# Side-chain choices in a nanobody against pyridoxamine 5'-phosphate oxidase

The target is a bacterial pyridoxamine 5'-phosphate oxidase, or possibly one domain of it.

Target sequence: MAKLTDAIKDLILNPVKEGAWTAQLGWIATVREDGAPNIGPKRSCRIYDDATLIWNENTAGEIMKDIERGSKVAIAFANWDKLDGYRFVGTAEVHKEGKYYDEAVEWAKGKMGAPKAAIVFHIEEVYTLKSGPNAGKRID

Starting nanobody: QVQLVETGGGLVQPGGSLRLSCTASGFNSERSLMTWYRQAPGKQRELVAVIQSGVSFTNYTDSVRGRFTISRDNTKNMVYLQMNSLKPEDTAVYYCNVWDSESWGQGTQVTVSS

The predicted pose of the binder on its target:
Amino acid sequence: MAKLTDAIKDLILNPVKEGAWTAQLGWIATVREDGAPNIGPKRSCRIYDDATLIWNENTAGEIMKDIERGSKVAIAFANWDKLDGYRFVGTAEVHKEGKYYDEAVEWAKGKMGAPKAAIVFHIEEVYTLKSGPNAGKRID
Amino acid sequence: QVQLVETGGGLVQPGGSLRLSCTASGFNSERSLMTWYRQAPGKQRELVAVIQSGVSFTNYTDSVRGRFTISRDNTKNMVYLQMNSLKPEDTAVYYCNVWDSESWGQGTQVTVSS
Repeated sequence: MAKLTDAIKDLILNPVKEGAWTAQLGWIATVREDGAPNIGPKRSCRIYDDATLIWNENTAGEIMKDIERGSKVAIAFANWDKLDGYRFVGTAEVHKEGKYYDEAVEWAKGKMGAPKAAIVFHIEEVYTLKSGPNAGKRID
Repeated sequence: QVQLVETGGGLVQPGGSLRLSCTASGFNSERSLMTWYRQAPGKQRELVAVIQSGVSFTNYTDSVRGRFTISRDNTKNMVYLQMNSLKPEDTAVYYCNVWDSESWGQGTQVTVSS
């Protein structure tokens, strides 16, 4: 089971700077039922614990549908100014009630509307995207 | 509704210490990123410290690293900023917030002066 390091947490938990419209987002990639890739950003994608990411699904669109069909999931965070980032590969599950959903509701207060679901992502593989000779290598 | 109330500011000599407190209401989540900012007159708000207690993560802006400590008491829904070795450059209004929230308290004034 792969775990988040302090360096990974620092990249992901870096707050949006004033005036930065290209705030770091979790980019979620899935596989459609026809096998083609799907990708979309989730502003709420965040750390739940050392082995888990979570995001809120307010529209319950195609990313969530792909996950409900059992799609594998990749998630990337990248910082252009640091030429650094990480890619995670793993599995995800949809929660419409229970502790993960309740956490997503609490997290959304003061930020956005209540979610239709919380998506829990279990980290299985970690890759560095840092520019340089090791770019794209697995580091877990 | 999310509300944040900062307390603990005051006037202190250089080298002194203060402990700021932030009472949060309207939410309670260990997975929220709690922050301290400060704003000196005529300056933009700047990040001072962050905490996400669910994964024991803290970080600081370089100018306060080693002098300030952020902590959180989830049972009281409180965030603290222990400020040691205070310098005149630390003079500012200090605000706590939940990351990506537009709700701001009135802040608490810290003045470091001889």

The site on the target combines hydrophobic residues (L13, P15, W107) with acidic ones on helices (D10, E103, E106) and basic ones in loops (R43, K111). Numbering runs sequentially along each chain, without an antibody scheme. All structures and binding effects here come from a computer model's assessment of the interface, not from experiment.

Every substitution is in the binder, and each round starts from the parent sequence, the best design so far.

## Round 1: L to D at position 33

Q: L33 in CDR1 rests against target L13. What does aspartate do here?

A: Predicted affinity falls, and leucine stays. The variant has no reliable pose, but burying a charge against a hydrophobic side chain is probably costly.

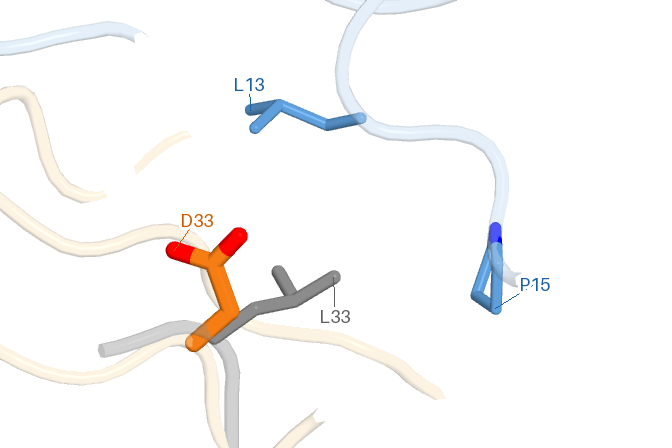
L (gray) to D (orange) at position 33, overlaid on the parent's pose, with target L13 and P15 in blue. Only one of the repeated predictions is pictured each time, with dashes for its possible hydrogen bonds; the text goes by what most predictions agree on, which may be fewer bonds.

## Round 2: W to Y at position 99

Q: W99 in CDR3 only grazes target K111. How does tyrosine compare?

A: Predicted affinity is about level, so tryptophan remains. Tyrosine lies against target W21, T22 and A23 and hydrogen bonds to the A23 backbone, yet these contacts bring no clear gain.

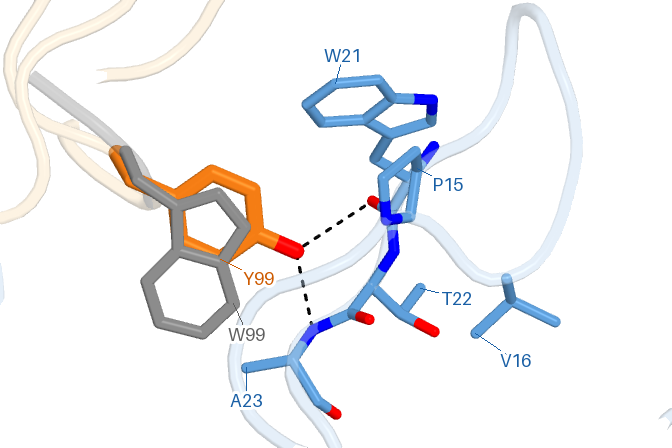
W to Y at position 99, with target W21, T22 and A23.

## Round 3: E to Q at position 102

Q: E102 in CDR3 just brushes target G110. What follows when glutamine removes its charge?

A: The predicted effect is neutral, and glutamate is kept. The variant's pose is uncertain, but the charge seems to matter little at this edge.

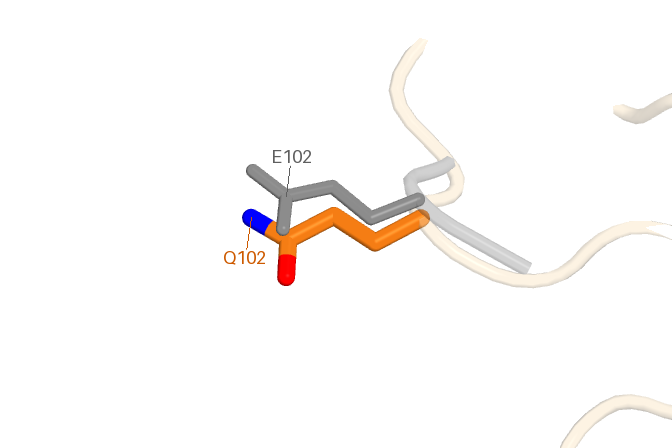
E to Q at position 102, with no target residue near enough to draw.

## Round 4: N to S at position 59

Q: N59 in CDR2 hydrogen bonds to target D10. What happens with the shorter serine?

A: Predicted affinity hardly moves, and the parent sequence stands. Serine bonds to target N14 instead, apparently an even trade.

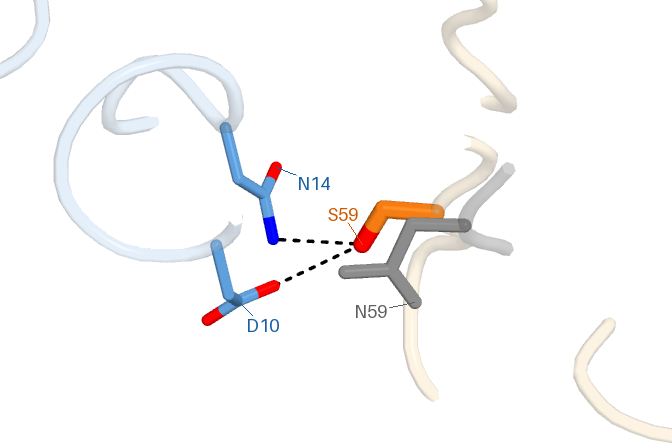
N to S at position 59, with target D10 and N14.

## Round 5: F to I at position 57

Q: F57 in CDR2 lies across target K9, D10 and L13. How does isoleucine fare?

A: The modelled interface deteriorates, so phenylalanine stays. No dependable pose emerges, though a branched side chain may cover this surface less well than a flat ring.

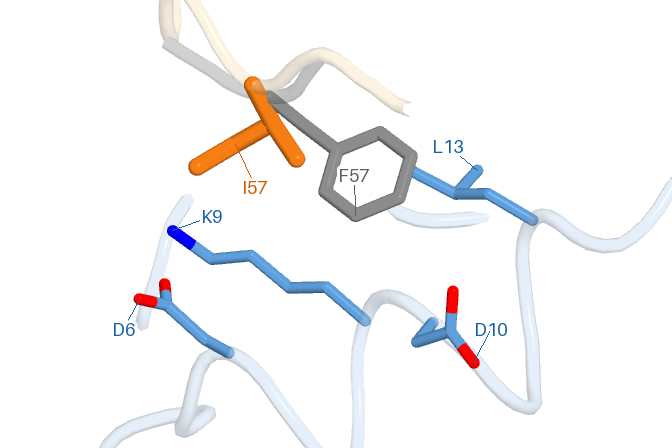
F to I at position 57, overlaid on the parent's pose, with target K9, D10 and L13.

## Round 6: S to F at position 29, R to H at position 31

Q: In CDR1, S29 hydrogen bonds to target E103, while R31 touches target Y48 and E103 and bonds to the Y48 backbone. What do phenylalanine and histidine do together?

A: Their predicted effect is negative, and neither is kept. The pose is unresolved. Polar contacts may be lost or the loop crowded, but this round cannot separate the two substitutions.

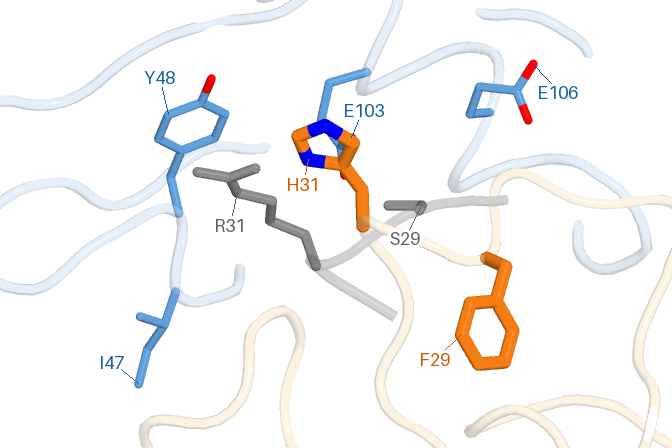
S to F at position 29 and R to H at position 31, overlaid on the parent's pose, with target Y48, E103 and E106.

## Round 7: S to Y at position 32

Q: S32 in CDR1 scarcely reaches target W107 and K111. What comes of the much larger tyrosine?

A: Predicted affinity is lower, and serine remains. Perhaps the ring lacks room, although there is no trustworthy pose to show it.

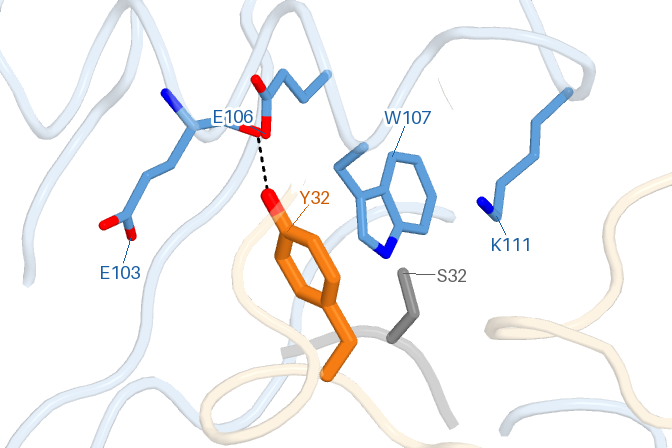
S to Y at position 32, with target E106, W107 and K111.

## Round 8: V to A at position 55

Q: V55 in CDR2 nestles among target K9, I47 and D49, and its backbone hydrogen bonds to K9. What does alanine change?

A: Predicted affinity falls, so valine is retained. The variant cannot be placed with confidence. Since alanine has the same backbone, lost side-chain packing is the likelier cause.

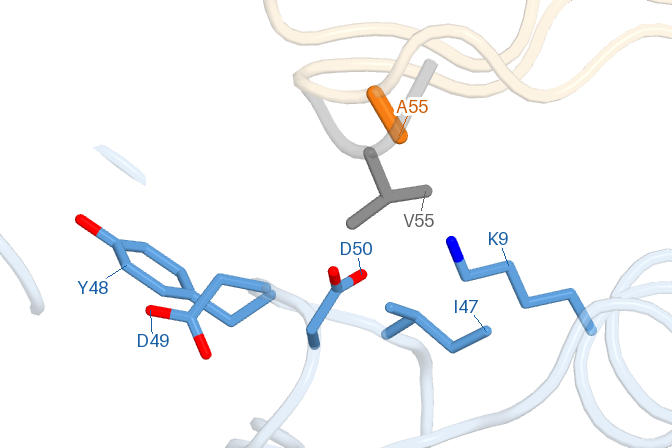
V to A at position 55, overlaid on the parent's pose, with target K9, I47 and D49.

## Round 9: L to I at position 33, F to H at position 57

Q: L33 touches target L13, and F57 covers target K9, D10 and L13. What happens with isoleucine and histidine in their places?

A: The modelled interface improves, and both enter the parent sequence. I33 reaches target W107 as well as L13. H57 lies against target D6, K9 and L13 and hydrogen bonds to the side chain and backbone of D10.

The pose also shifts. Binder V2 forms a backbone hydrogen bond with target G110, binder V50 meets target L13, and binder N59 moves its bond from the side chain of target D10 to its backbone. Broader hydrophobic packing and a polar ring beside an acid could both help, but this round isolates neither.

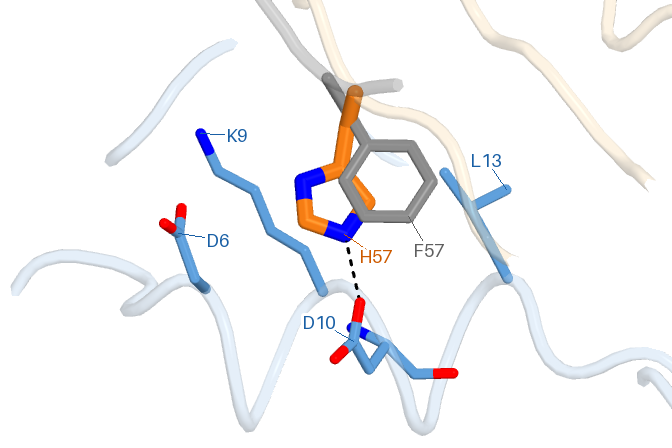
F to H at position 57, with target D6, K9, D10 and L13.

## Round 10: S to N at position 101

Q: S101 in CDR3 sits against target K111. How does asparagine compare?

A: Predicted affinity rises, and N101 is carried forward. It touches the same lysine, so the explanation may lie elsewhere. Binder D100 gains a hydrogen bond to target W107 and binder T61 meets target P15, while binder Q44 leaves target E18.

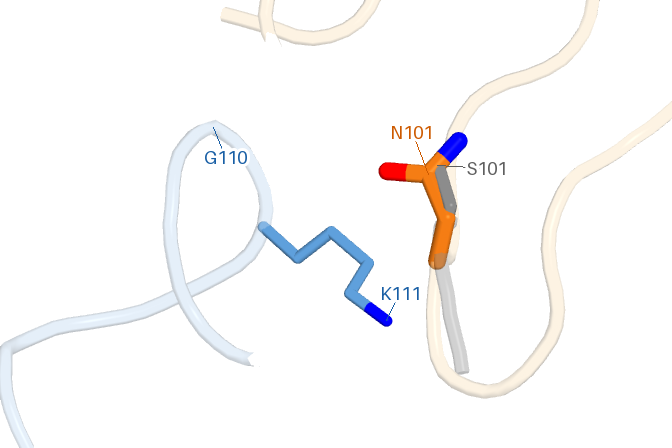
S to N at position 101, with target G110 and K111.

## Round 11: R to K at position 31

Q: R31 contacts target Y48 and E103 and bonds to the Y48 backbone. What does lysine, with the same charge, do?

A: The predicted effect is strongly negative, and arginine stays. No reliable pose is found. Charge alone seems insufficient, perhaps because lysine lacks a flat hydrogen-bonding group.

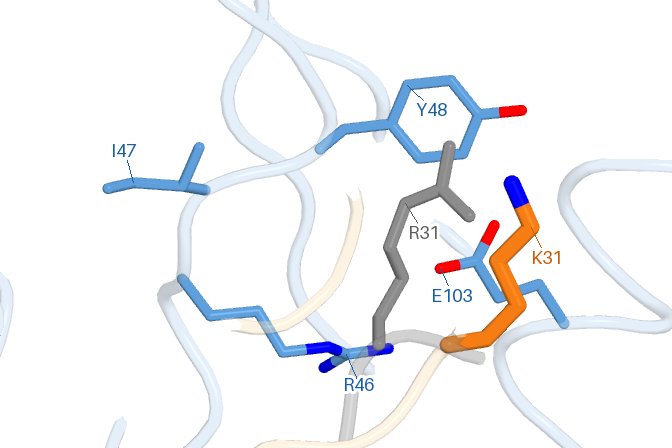
R to K at position 31, with target Y48 and E103.

## Round 12: N to I at position 59

Q: N59 now touches target D10 and hydrogen bonds to the backbone of D10 and L13. How does the nonpolar isoleucine fare?

A: Predicted affinity falls sharply, so asparagine is kept. Isoleucine contacts target D10, L13 and N14, but its side chain cannot hydrogen bond. That probably matters, since polar serine is tolerated in round 4. Binder R45 also loses its backbone bond to target E18, and binder T61 leaves target P15.

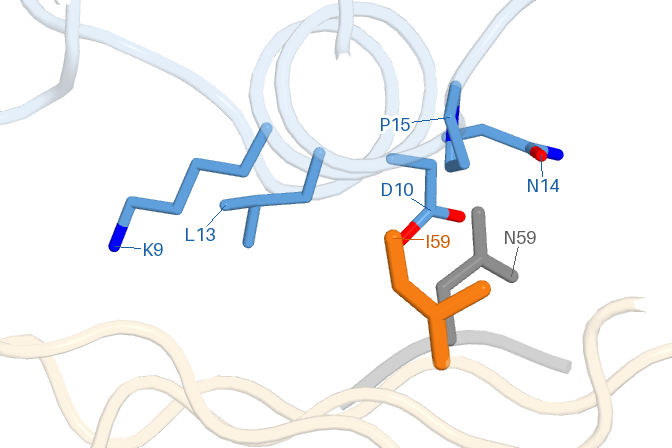
N to I at position 59, with target D10, L13 and N14.

## Round 13: S to T at position 29

Q: S29 hydrogen bonds to target E103 and touches E106. What follows from threonine's added methyl group?

A: The modelled interface deteriorates greatly, and serine remains. Without a dependable pose, contacts cannot explain so large an effect. The position may be intolerant of extra bulk.

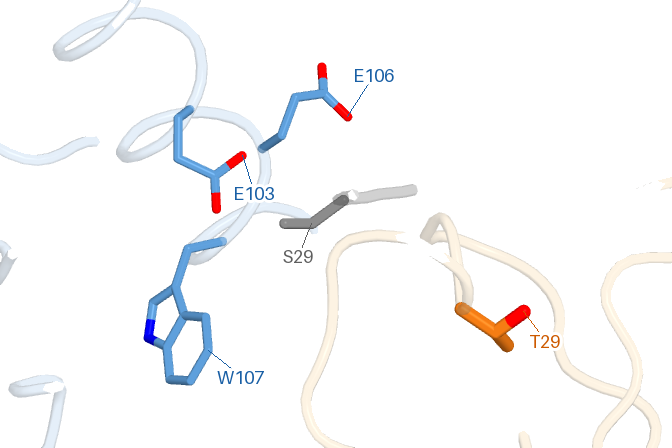
S to T at position 29, overlaid on the parent's pose, with target E103, E106 and W107.

## Round 14: I to L at position 33

Q: I33 touches target L13 and W107. What happens if leucine returns, now alongside binder H57 and N101?

A: Predicted affinity is far lower, so isoleucine stays. Leucine keeps target L13 but misses W107. Binder D100 loses its bond to W107 and binder T61 leaves target P15, although binder W99 gains a bond to the backbone of target R43. This reversal isolates position 33 and suggests that isoleucine's branching suits the space between target L13 and W107.

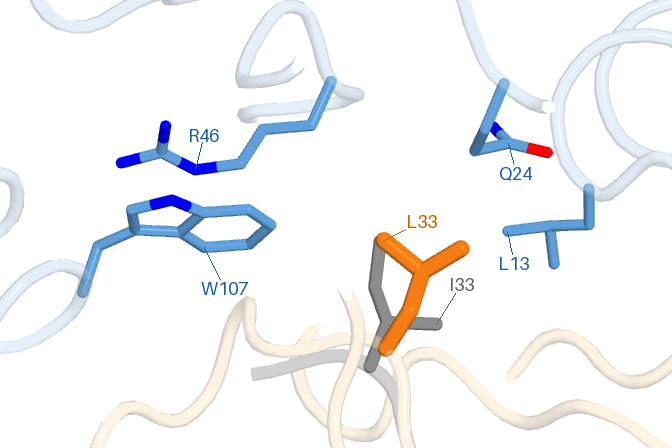
I to L at position 33, with target L13 and W107.

## Round 15: S to I at position 32

Q: S32 makes only glancing contact with target W107. What does isoleucine do?

A: Predicted affinity is essentially unchanged, and serine is retained. I32 meets target E106, and the backbones of binder N28 and V55 bond to target E106 and K9, respectively. However, binder V2 loses its bond to target G110, and binder D100 parts from target W107. Gains and losses plausibly cancel.

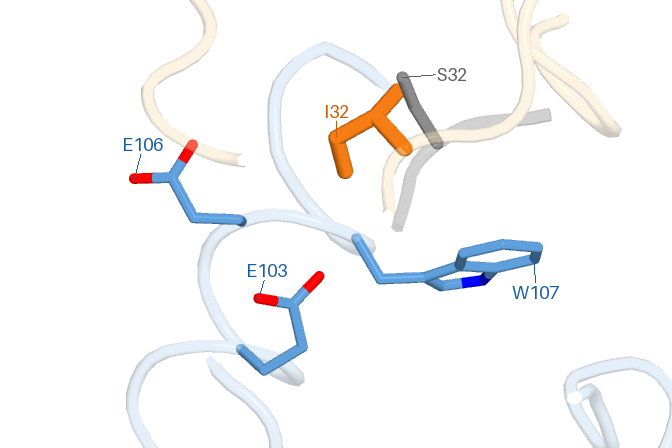
S to I at position 32, with target E103, E106 and W107.

## Round 16: R to H at position 31

Q: R31 still lies against target Y48 and E103, bonded to the Y48 backbone. How does histidine fare on its own?

A: The predicted effect is positive, and H31 is adopted. It gives up target Y48, hydrogen bonds to E103 and rests against E103 and E106. Binder Q44 and V98 meet target E18 and K111, respectively, while binder S29 loses its bond to E103 and binder T61 leaves target P15.

A compact polar ring appears to suit this acidic helix. That casts suspicion on binder F29 in round 6, though the parent sequence differs there.

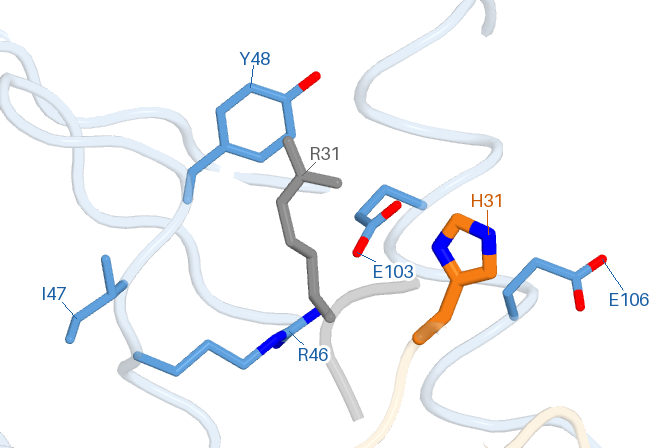
R to H at position 31, with target Y48, E103 and E106.

## What this target wants from a binder

The best design carries H31, I33, H57 and N101. Its predicted affinity is far higher than that of the starting nanobody, and its interface is modelled with moderate confidence.

Final sequence: QVQLVETGGGLVQPGGSLRLSCTASGFNSEHSIMTWYRQAPGKQRELVAVIQSGVSHTNYTDSVRGRFTISRDNTKNMVYLQMNSLKPEDTAVYYCNVWDNESWGQGTQVTVSS

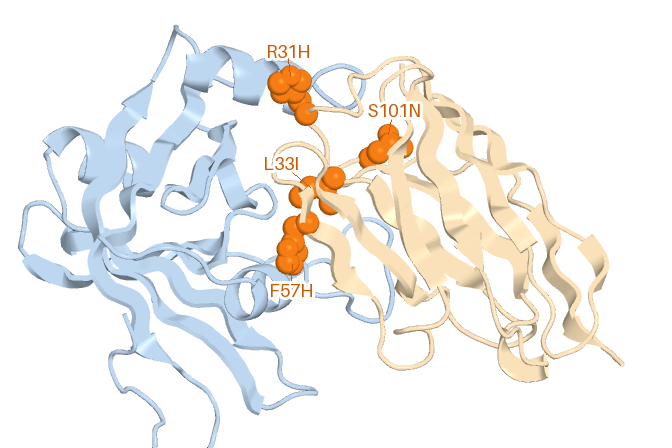
The final complex, with the target pale blue, the binder pale orange and the substituted side chains as orange spheres.

The predictions favor a hydrophobic center, with binder I33 and W99 against target L13 and W107, and binder V55 on target I47. Around it they favor hydrogen-bonding side chains: binder H31 at target E103, binder N59 at the backbone of target D10 and L13, and a ring at position 57 beside D10, though histidine's own contribution there is untested. In CDR3, D100 forms a salt bridge with target R43, and asparagine is preferred to serine at position 101, beside target K111.

They disfavor aspartate or leucine at binder position 33, lysine at 31, threonine at 29, tyrosine at 32, alanine at 55, and isoleucine at 57 or 59. Even swaps that preserve charge or hydrophobicity can sharply lower predicted affinity, so side-chain shape deserves as much attention as chemical class.